Nanobody mutations against a family 25 carbohydrate-binding module protein

Target sequence: MNKKQDTIILSPNTPVVGDKLKINYKGCLANTSDNSIYVHLGYTDNTTNWSDVSNLQMYRNSNNDFEAIIPVKDKQCLNFTFYDANGNWDNNYGNNYSFNVKVRPDW

Starting nanobody (VHH): EVQLVESGGGLVQTGGSLRLSCTASGSISNFKKIGWYRQVPGTQYELVAGIKSDGSTVYEDSVKGRFTISRDNAKNTLYLQMNSLKPEDTGMYYCAGLPIGVNYWSWGQGTQVTVSS

The target is a carbohydrate binding module family 25 domain-containing protein from unclassified Eubacteriales, possibly a single domain of it. All structures and binding effects here are predicted by computation, not measured. Numbering is sequential along each chain, not by an antibody scheme. Both chains have a Trp107, and residues belong to the nanobody unless marked as the target's.

The site consists of loops, chiefly the target's C-terminal tail. Its last residue, target Trp107, lies among the nanobody's Lys33, Tyr37, Leu47, Lys52, Val58 and Trp105. Framework Tyr45 and Trp107 cover target Lys102 and Val103, while Glu1 and Tyr104 meet target Pro12. Each mutant is made from the reference, the best design so far, and compared with it.

Mutant 1. Ile34 to Val with Gly50 to Phe scores far below the reference. Both original residues only graze target Trp107, and the mutant has no reliable bound model. A phenyl ring in place of glycine may crowd the space for that tryptophan, though the two mutations are not separated.

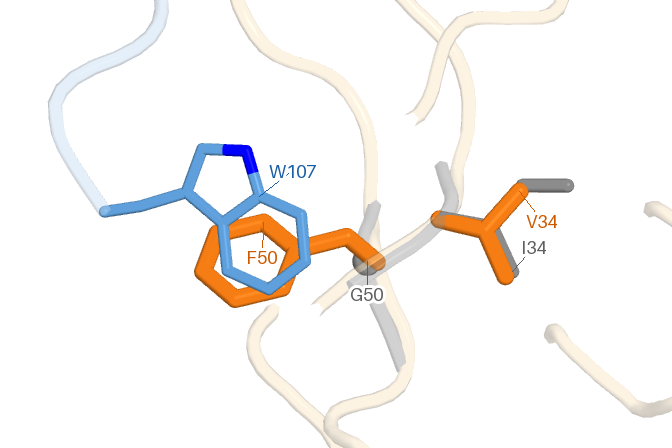
Gly50 to Phe and Ile34 to Val, overlaid on the reference pose near target Trp107, with old side chains gray, new ones orange and target residues blue. Only one of the repeated predictions is pictured each time, with dashes for its possible hydrogen bonds; a bond that most other predictions lack is treated as absent in the text.

Mutant 2. With Lys33 to Ile and Trp105 to Phe, computed binding drops sharply. Lys33 lies against target Trp107 and hydrogen-bonds to its backbone, while Trp105 covers target Pro105 and Trp107. The mutant cannot be placed confidently. Isoleucine lacks lysine's amine, so a lost polar contact may contribute.

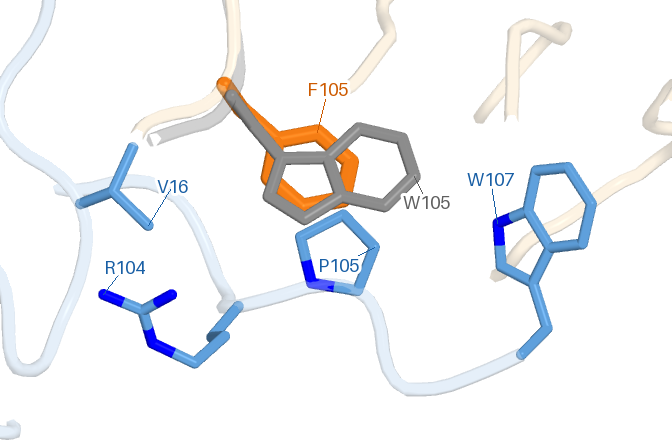
Trp105 to Phe, overlaid on the reference pose near target Val16, Arg104, Pro105 and Trp107.

Mutant 3. Asn103 to Thr with Trp105 to Tyr is predicted to bind much more weakly. Asn103 only brushes target Arg104, so the mutation at 105 puts more packing at stake. Tyrosine may replace the indole poorly, but no dependable model is available to confirm this.

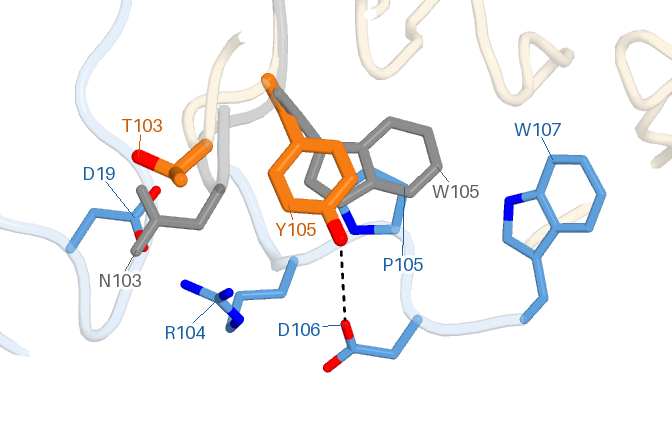
Trp105 to Tyr and Asn103 to Thr, with target Asp19 and Arg104 through Trp107.

Mutant 4. Lys32 to Glu with Val58 to Lys scores below the reference. Lys32 has no stable target contact, whereas Val58 rests against target Trp107. Both mutations alter charge, but the new binding geometry is uncertain and the cause stays open.

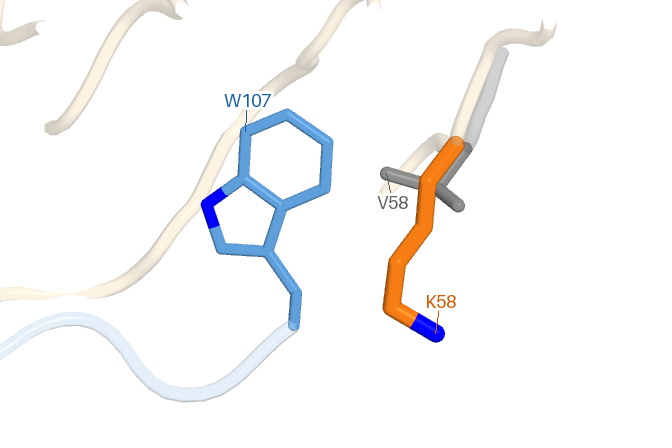
Val58 to Lys beside target Trp107.

Mutant 5. With Ile51 to Tyr and Trp105 to Ile, computed binding goes up. In CDR3, Ile105 gives up target Trp107, keeps target Pro105 and adds target Val16 and Arg104. A compact, branched hydrocarbon may fit this patch better than a broad ring. Position 51, previously a marginal contact, now makes a backbone hydrogen bond to target Trp107. The backbones of Gly42 and Thr43 gain hydrogen bonds to target Gln76, and Tyr45 gains one to target Lys102, while Lys52 and Tyr94 lose their packing. Both mutations carry forward.

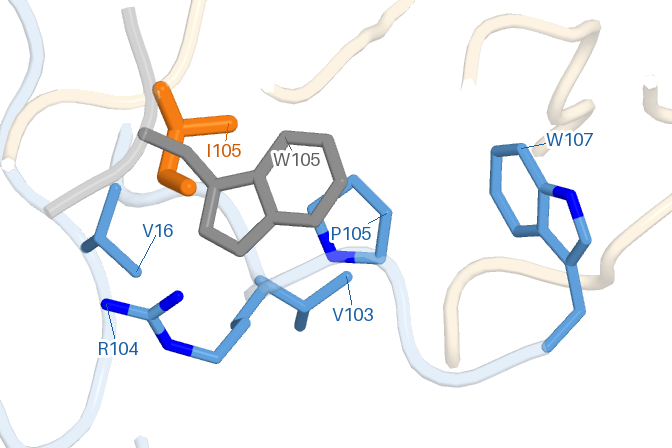
Trp105 to Ile among target Val16, Val103, Arg104, Pro105 and Trp107.

Mutant 6. Tyr51 to Leu with Ala96 to Trp scores far below the new reference. Tyr51 bonds through its backbone, which leucine could also do, and Ala96 sits at the edge of contact with target Pro105 and Trp107. Tryptophan may be too large there, although no credible complex emerges to show it.

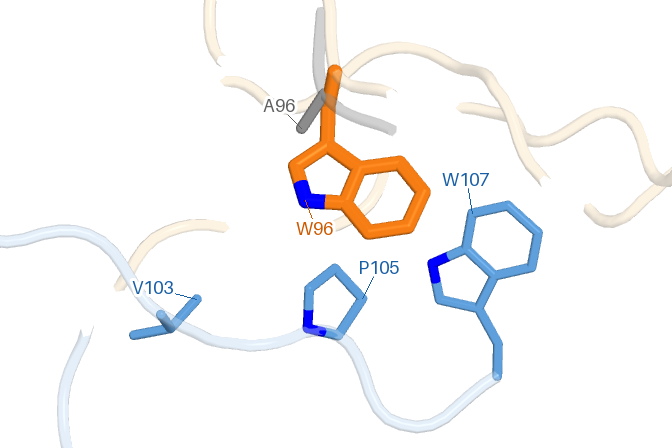
Ala96 to Trp near target Val103, Pro105 and Trp107.

Mutant 7. Tyr51 to Trp with Leu98 to Ala is predicted to bind more tightly. Trp51 loses the backbone bond and only skims target Trp107, and position 98 trades a faint contact with target Arg104 for one with target Pro105. The gains lie elsewhere: Lys52 again rests on target Trp107, and the Asn103 backbone hydrogen-bonds to target Arg104. The effect looks indirect, perhaps a settling of the loops. Both mutations join the reference.

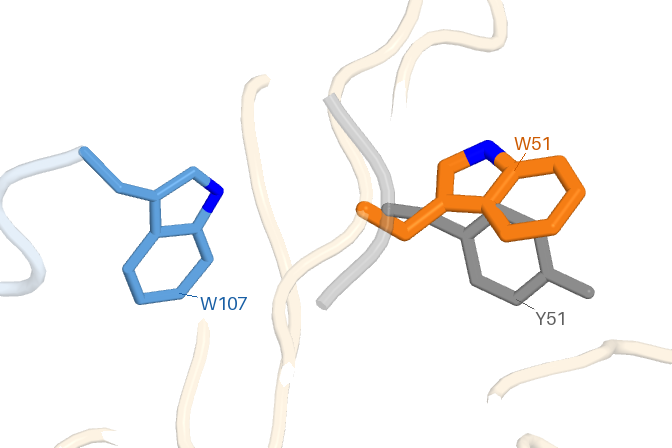
Tyr51 to Trp near target Trp107.

Mutant 8. Gly50 to Pro and Ile105 to Leu send computed binding far down, leaving no trustworthy pose. Proline may distort the backbone beside target Trp107, and leucine changes the branching of the side chain that fits target Val16, Arg104 and Pro105. Either could contribute.

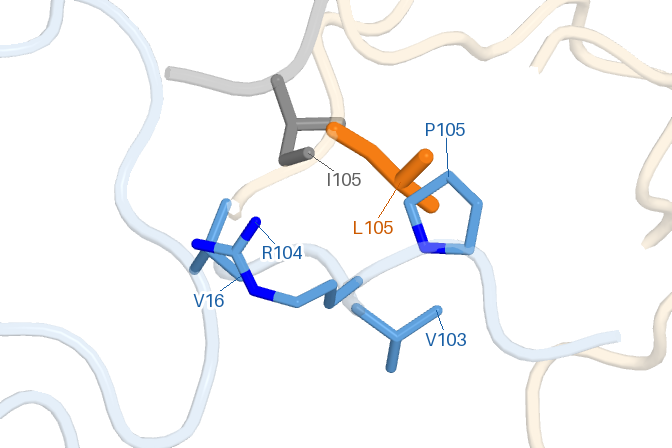
Ile105 to Leu, overlaid on the reference pose near target Val16, Val103, Arg104 and Pro105.

Mutant 9. Val58 to Lys with Val102 to Gln scores about level with the reference, which stays. Lys58 contacts target Trp107 as valine did, plausibly through its hydrocarbon stem. Position 102 still has no lasting contact, and Thr43 loses its bond to target Gln76. This tolerance casts suspicion on Lys32 to Glu in mutant 4, although the background differs.

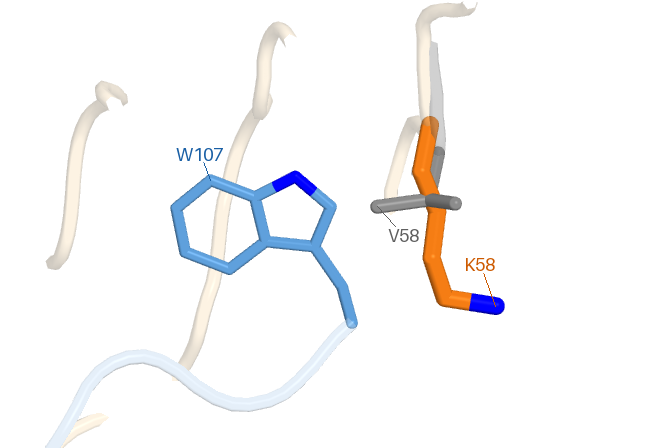
Val58 to Lys next to target Trp107.

Mutant 10. Ile34 to Leu and Asn103 to Ser leave computed binding essentially unchanged and are not kept. Position 34 remains peripheral to target Trp107. Ser103 only grazes target Asp19 and Arg104, losing the backbone bond to the latter, so that bond appears dispensable.

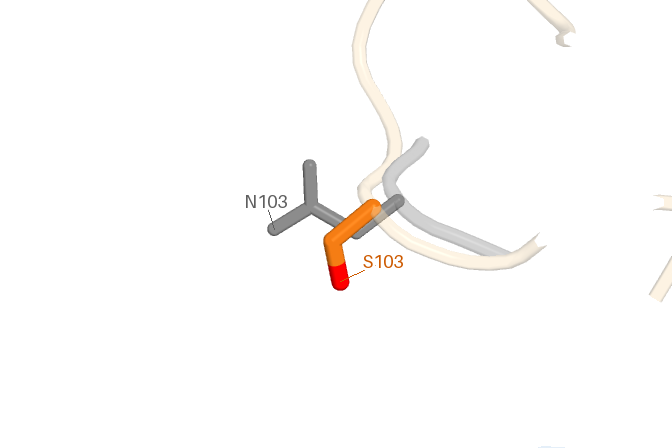
Asn103 to Ser, with no target residue near enough to draw.

Mutant 11. Ala96 to Ser with Ala98 to Asn is predicted to bind more weakly. Ser96 keeps alanine's faint contacts with target Pro105 and Trp107, Asn98 loses touch with target Pro105, and Asn103 no longer bonds to target Arg104. Polar groups may be poorly satisfied beside the nonpolar proline ring.

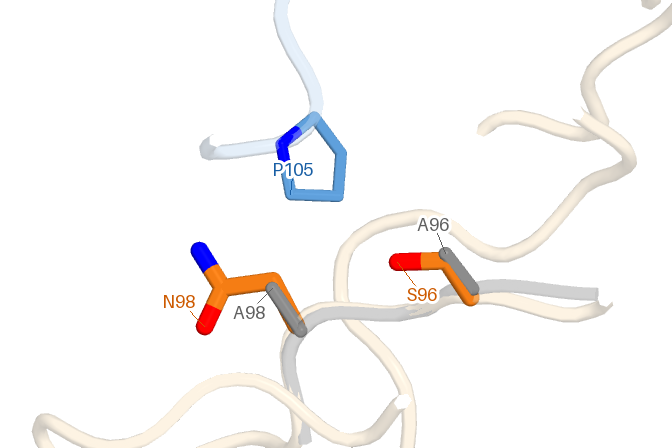
Ala96 to Ser and Ala98 to Asn near target Pro105.

Mutant 12. With Ala96 to Val and Ile105 to Phe, computed binding goes down. Val96 now sits against target Pro105, but Phe105 loses target Val16. Tyr37 gains a hydrogen bond to the backbone of target Asp106, and Tyr94 and the nanobody's Trp107 add packing, while Thr43, Tyr45 and Asn103 lose hydrogen bonds. The added bulk may shift the target's tail.

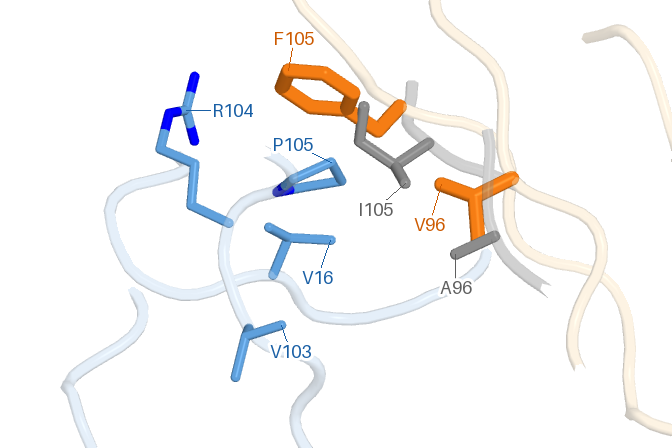
Ile105 to Phe and Ala96 to Val, with target Val16, Val103, Arg104 and Pro105.

Mutant 13. Lys33 to Phe with Tyr104 to Ile scores far below the reference, and its placement is unresolved. Lys33 holds target Pro105 and Trp107, and Tyr104 covers target Pro12. As in mutant 2, losing the amine near the target's terminus may be costly, but a second mutation again clouds the reading.

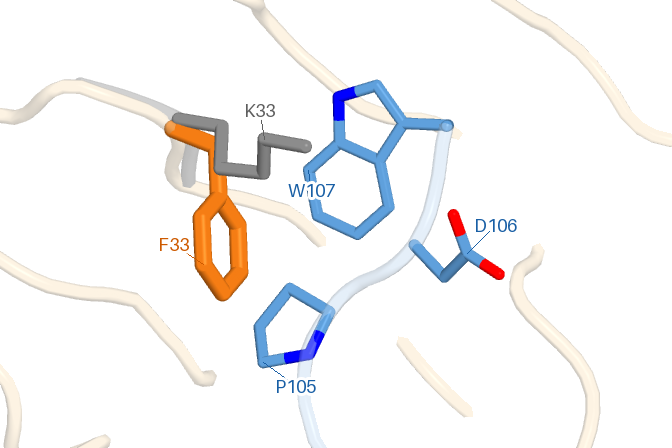
Lys33 to Phe, overlaid on the reference pose near target Pro105, Asp106 and Trp107.

Mutant 14. Ala96 to Phe with Ile105 to Leu is predicted to bind more weakly. Phe96 makes fuller contact with target Pro105 and Trp107, and Leu105 keeps isoleucine's partners. Tyr37 exchanges its packing against target Trp107 for a hydrogen bond, and Tyr45 and Tyr94 gain contacts. These changes do not readily explain the decline. Since Leu105 permits a defined complex here, Pro50 looks the likelier problem in mutant 8.

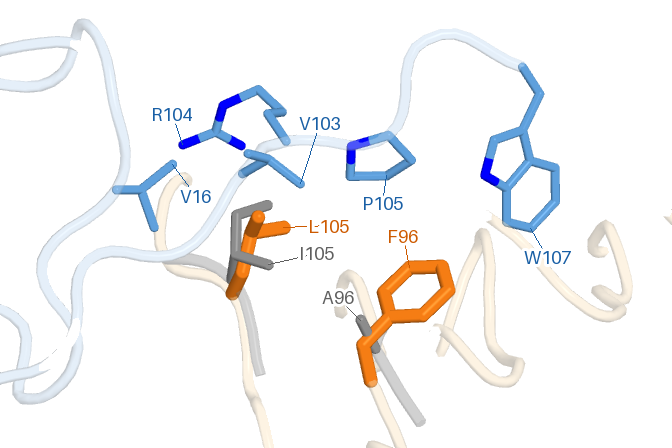
Ile105 to Leu and Ala96 to Phe, with target Val16, Val103, Arg104, Pro105 and Trp107.

Mutant 15. Gly35 to Leu and Gly97 to Ala lower computed binding. Leu35 reaches target Pro105 and Trp107, where glycine had little contact, while Ala97 loses a faint contact with target Pro105. Lys52 gains a hydrogen bond and Tyr94 gains packing, but Tyr37 no longer lies against target Trp107, and Thr43 and Tyr45 lose hydrogen bonds. Leucine may compete with Tyr37 for the same surface.

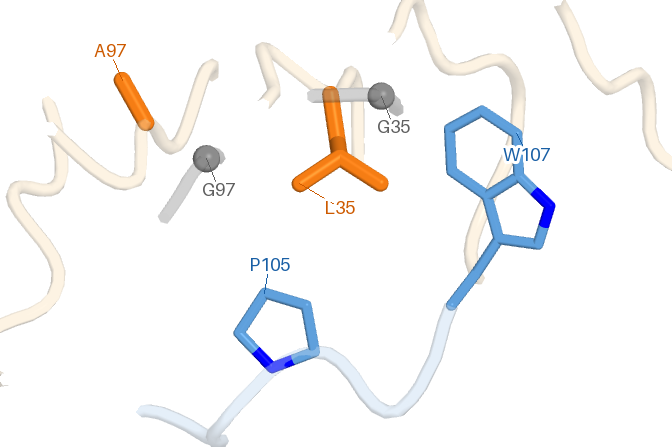
Gly35 to Leu and Gly97 to Ala near target Pro105 and Trp107.

Mutant 16. Gly35 to Phe with Gly50 to Thr scores far below the reference. Both glycines border target Trp107, and no convincing bound arrangement survives their replacement. Their value may be the room they leave for its ring.

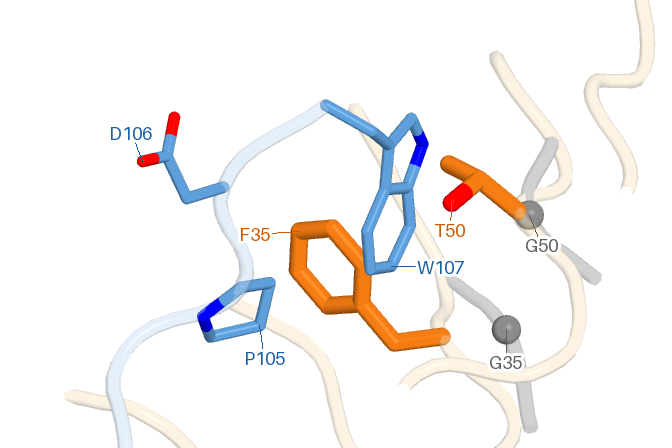
Gly35 to Phe and Gly50 to Thr, overlaid on the reference pose near target Pro105, Asp106 and Trp107.

Mutant 17. With Trp51 to Ile and Lys52 to His, computed binding holds about steady, and the reference stands. Ile51 is as marginal to target Trp107 as tryptophan was, and His52 makes less contact with it than lysine. Restoring Ile51 without evident cost hints that the earlier gains owe more to positions 105 and 98.

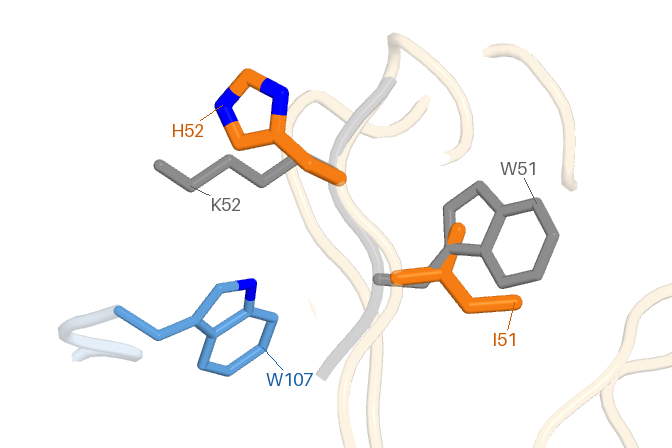
Lys52 to His and Trp51 to Ile near target Trp107.

Mutant 18. Gly50 to Met with Trp51 to Tyr is predicted to bind far more weakly. Both original residues lightly touch target Trp107, and the mutant has no reliable pose. Tyr51 is accommodated in mutant 5, so crowding by Met50 is the likelier cause.

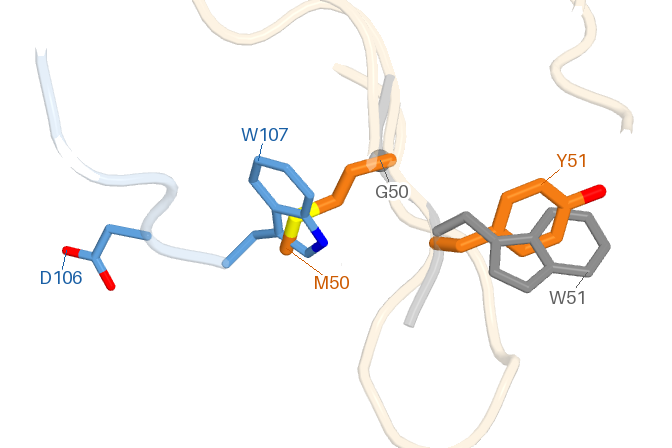
Gly50 to Met and Trp51 to Tyr, overlaid on the reference pose near target Asp106 and Trp107.

The best design is mutant 7, which differs from the start by Ile51 to Trp, Leu98 to Ala and Trp105 to Ile. It scores far above the starting nanobody, and its modelled interface is of moderate confidence.

Final sequence: EVQLVESGGGLVQTGGSLRLSCTASGSISNFKKIGWYRQVPGTQYELVAGWKSDGSTVYEDSVKGRFTISRDNAKNTLYLQMNSLKPEDTGMYYCAGAPIGVNYISWGQGTQVTVSS

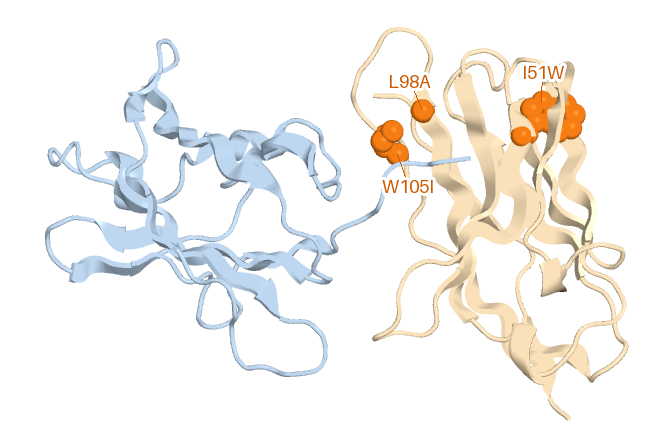
The final complex, with the target pale blue, the nanobody pale orange and the mutated side chains as orange spheres.

The predictions favor a binder that cradles the target's tail and leaves room for target Trp107. Lys33 supplies packing and a hydrogen bond to that residue's backbone, while Tyr37, Leu47, Lys52 and Val58 provide aromatic and aliphatic walls. Ile105 gives a compact hydrophobic fit to target Val16, Arg104 and Pro105. The aromatic framework residues Tyr45 and Trp107 hold target Lys102 and Val103. At the edges, Glu1 and Tyr104 cover target Pro12, and the Gly42 and Thr43 backbones meet target Gln76.

The models also favor glycine at 35 and especially 50, and alanine at 96 and 98, while positions 34, 51, 52, 58, 102 and 103 tolerate some variation. They disfavor hydrophobic replacements for Lys33, aromatic rings at 105, polar groups at 96 and 98, and extra bulk at 35, 50 or 96, even where it adds contacts. Because the mutations all come in pairs, each single-position preference remains an inference.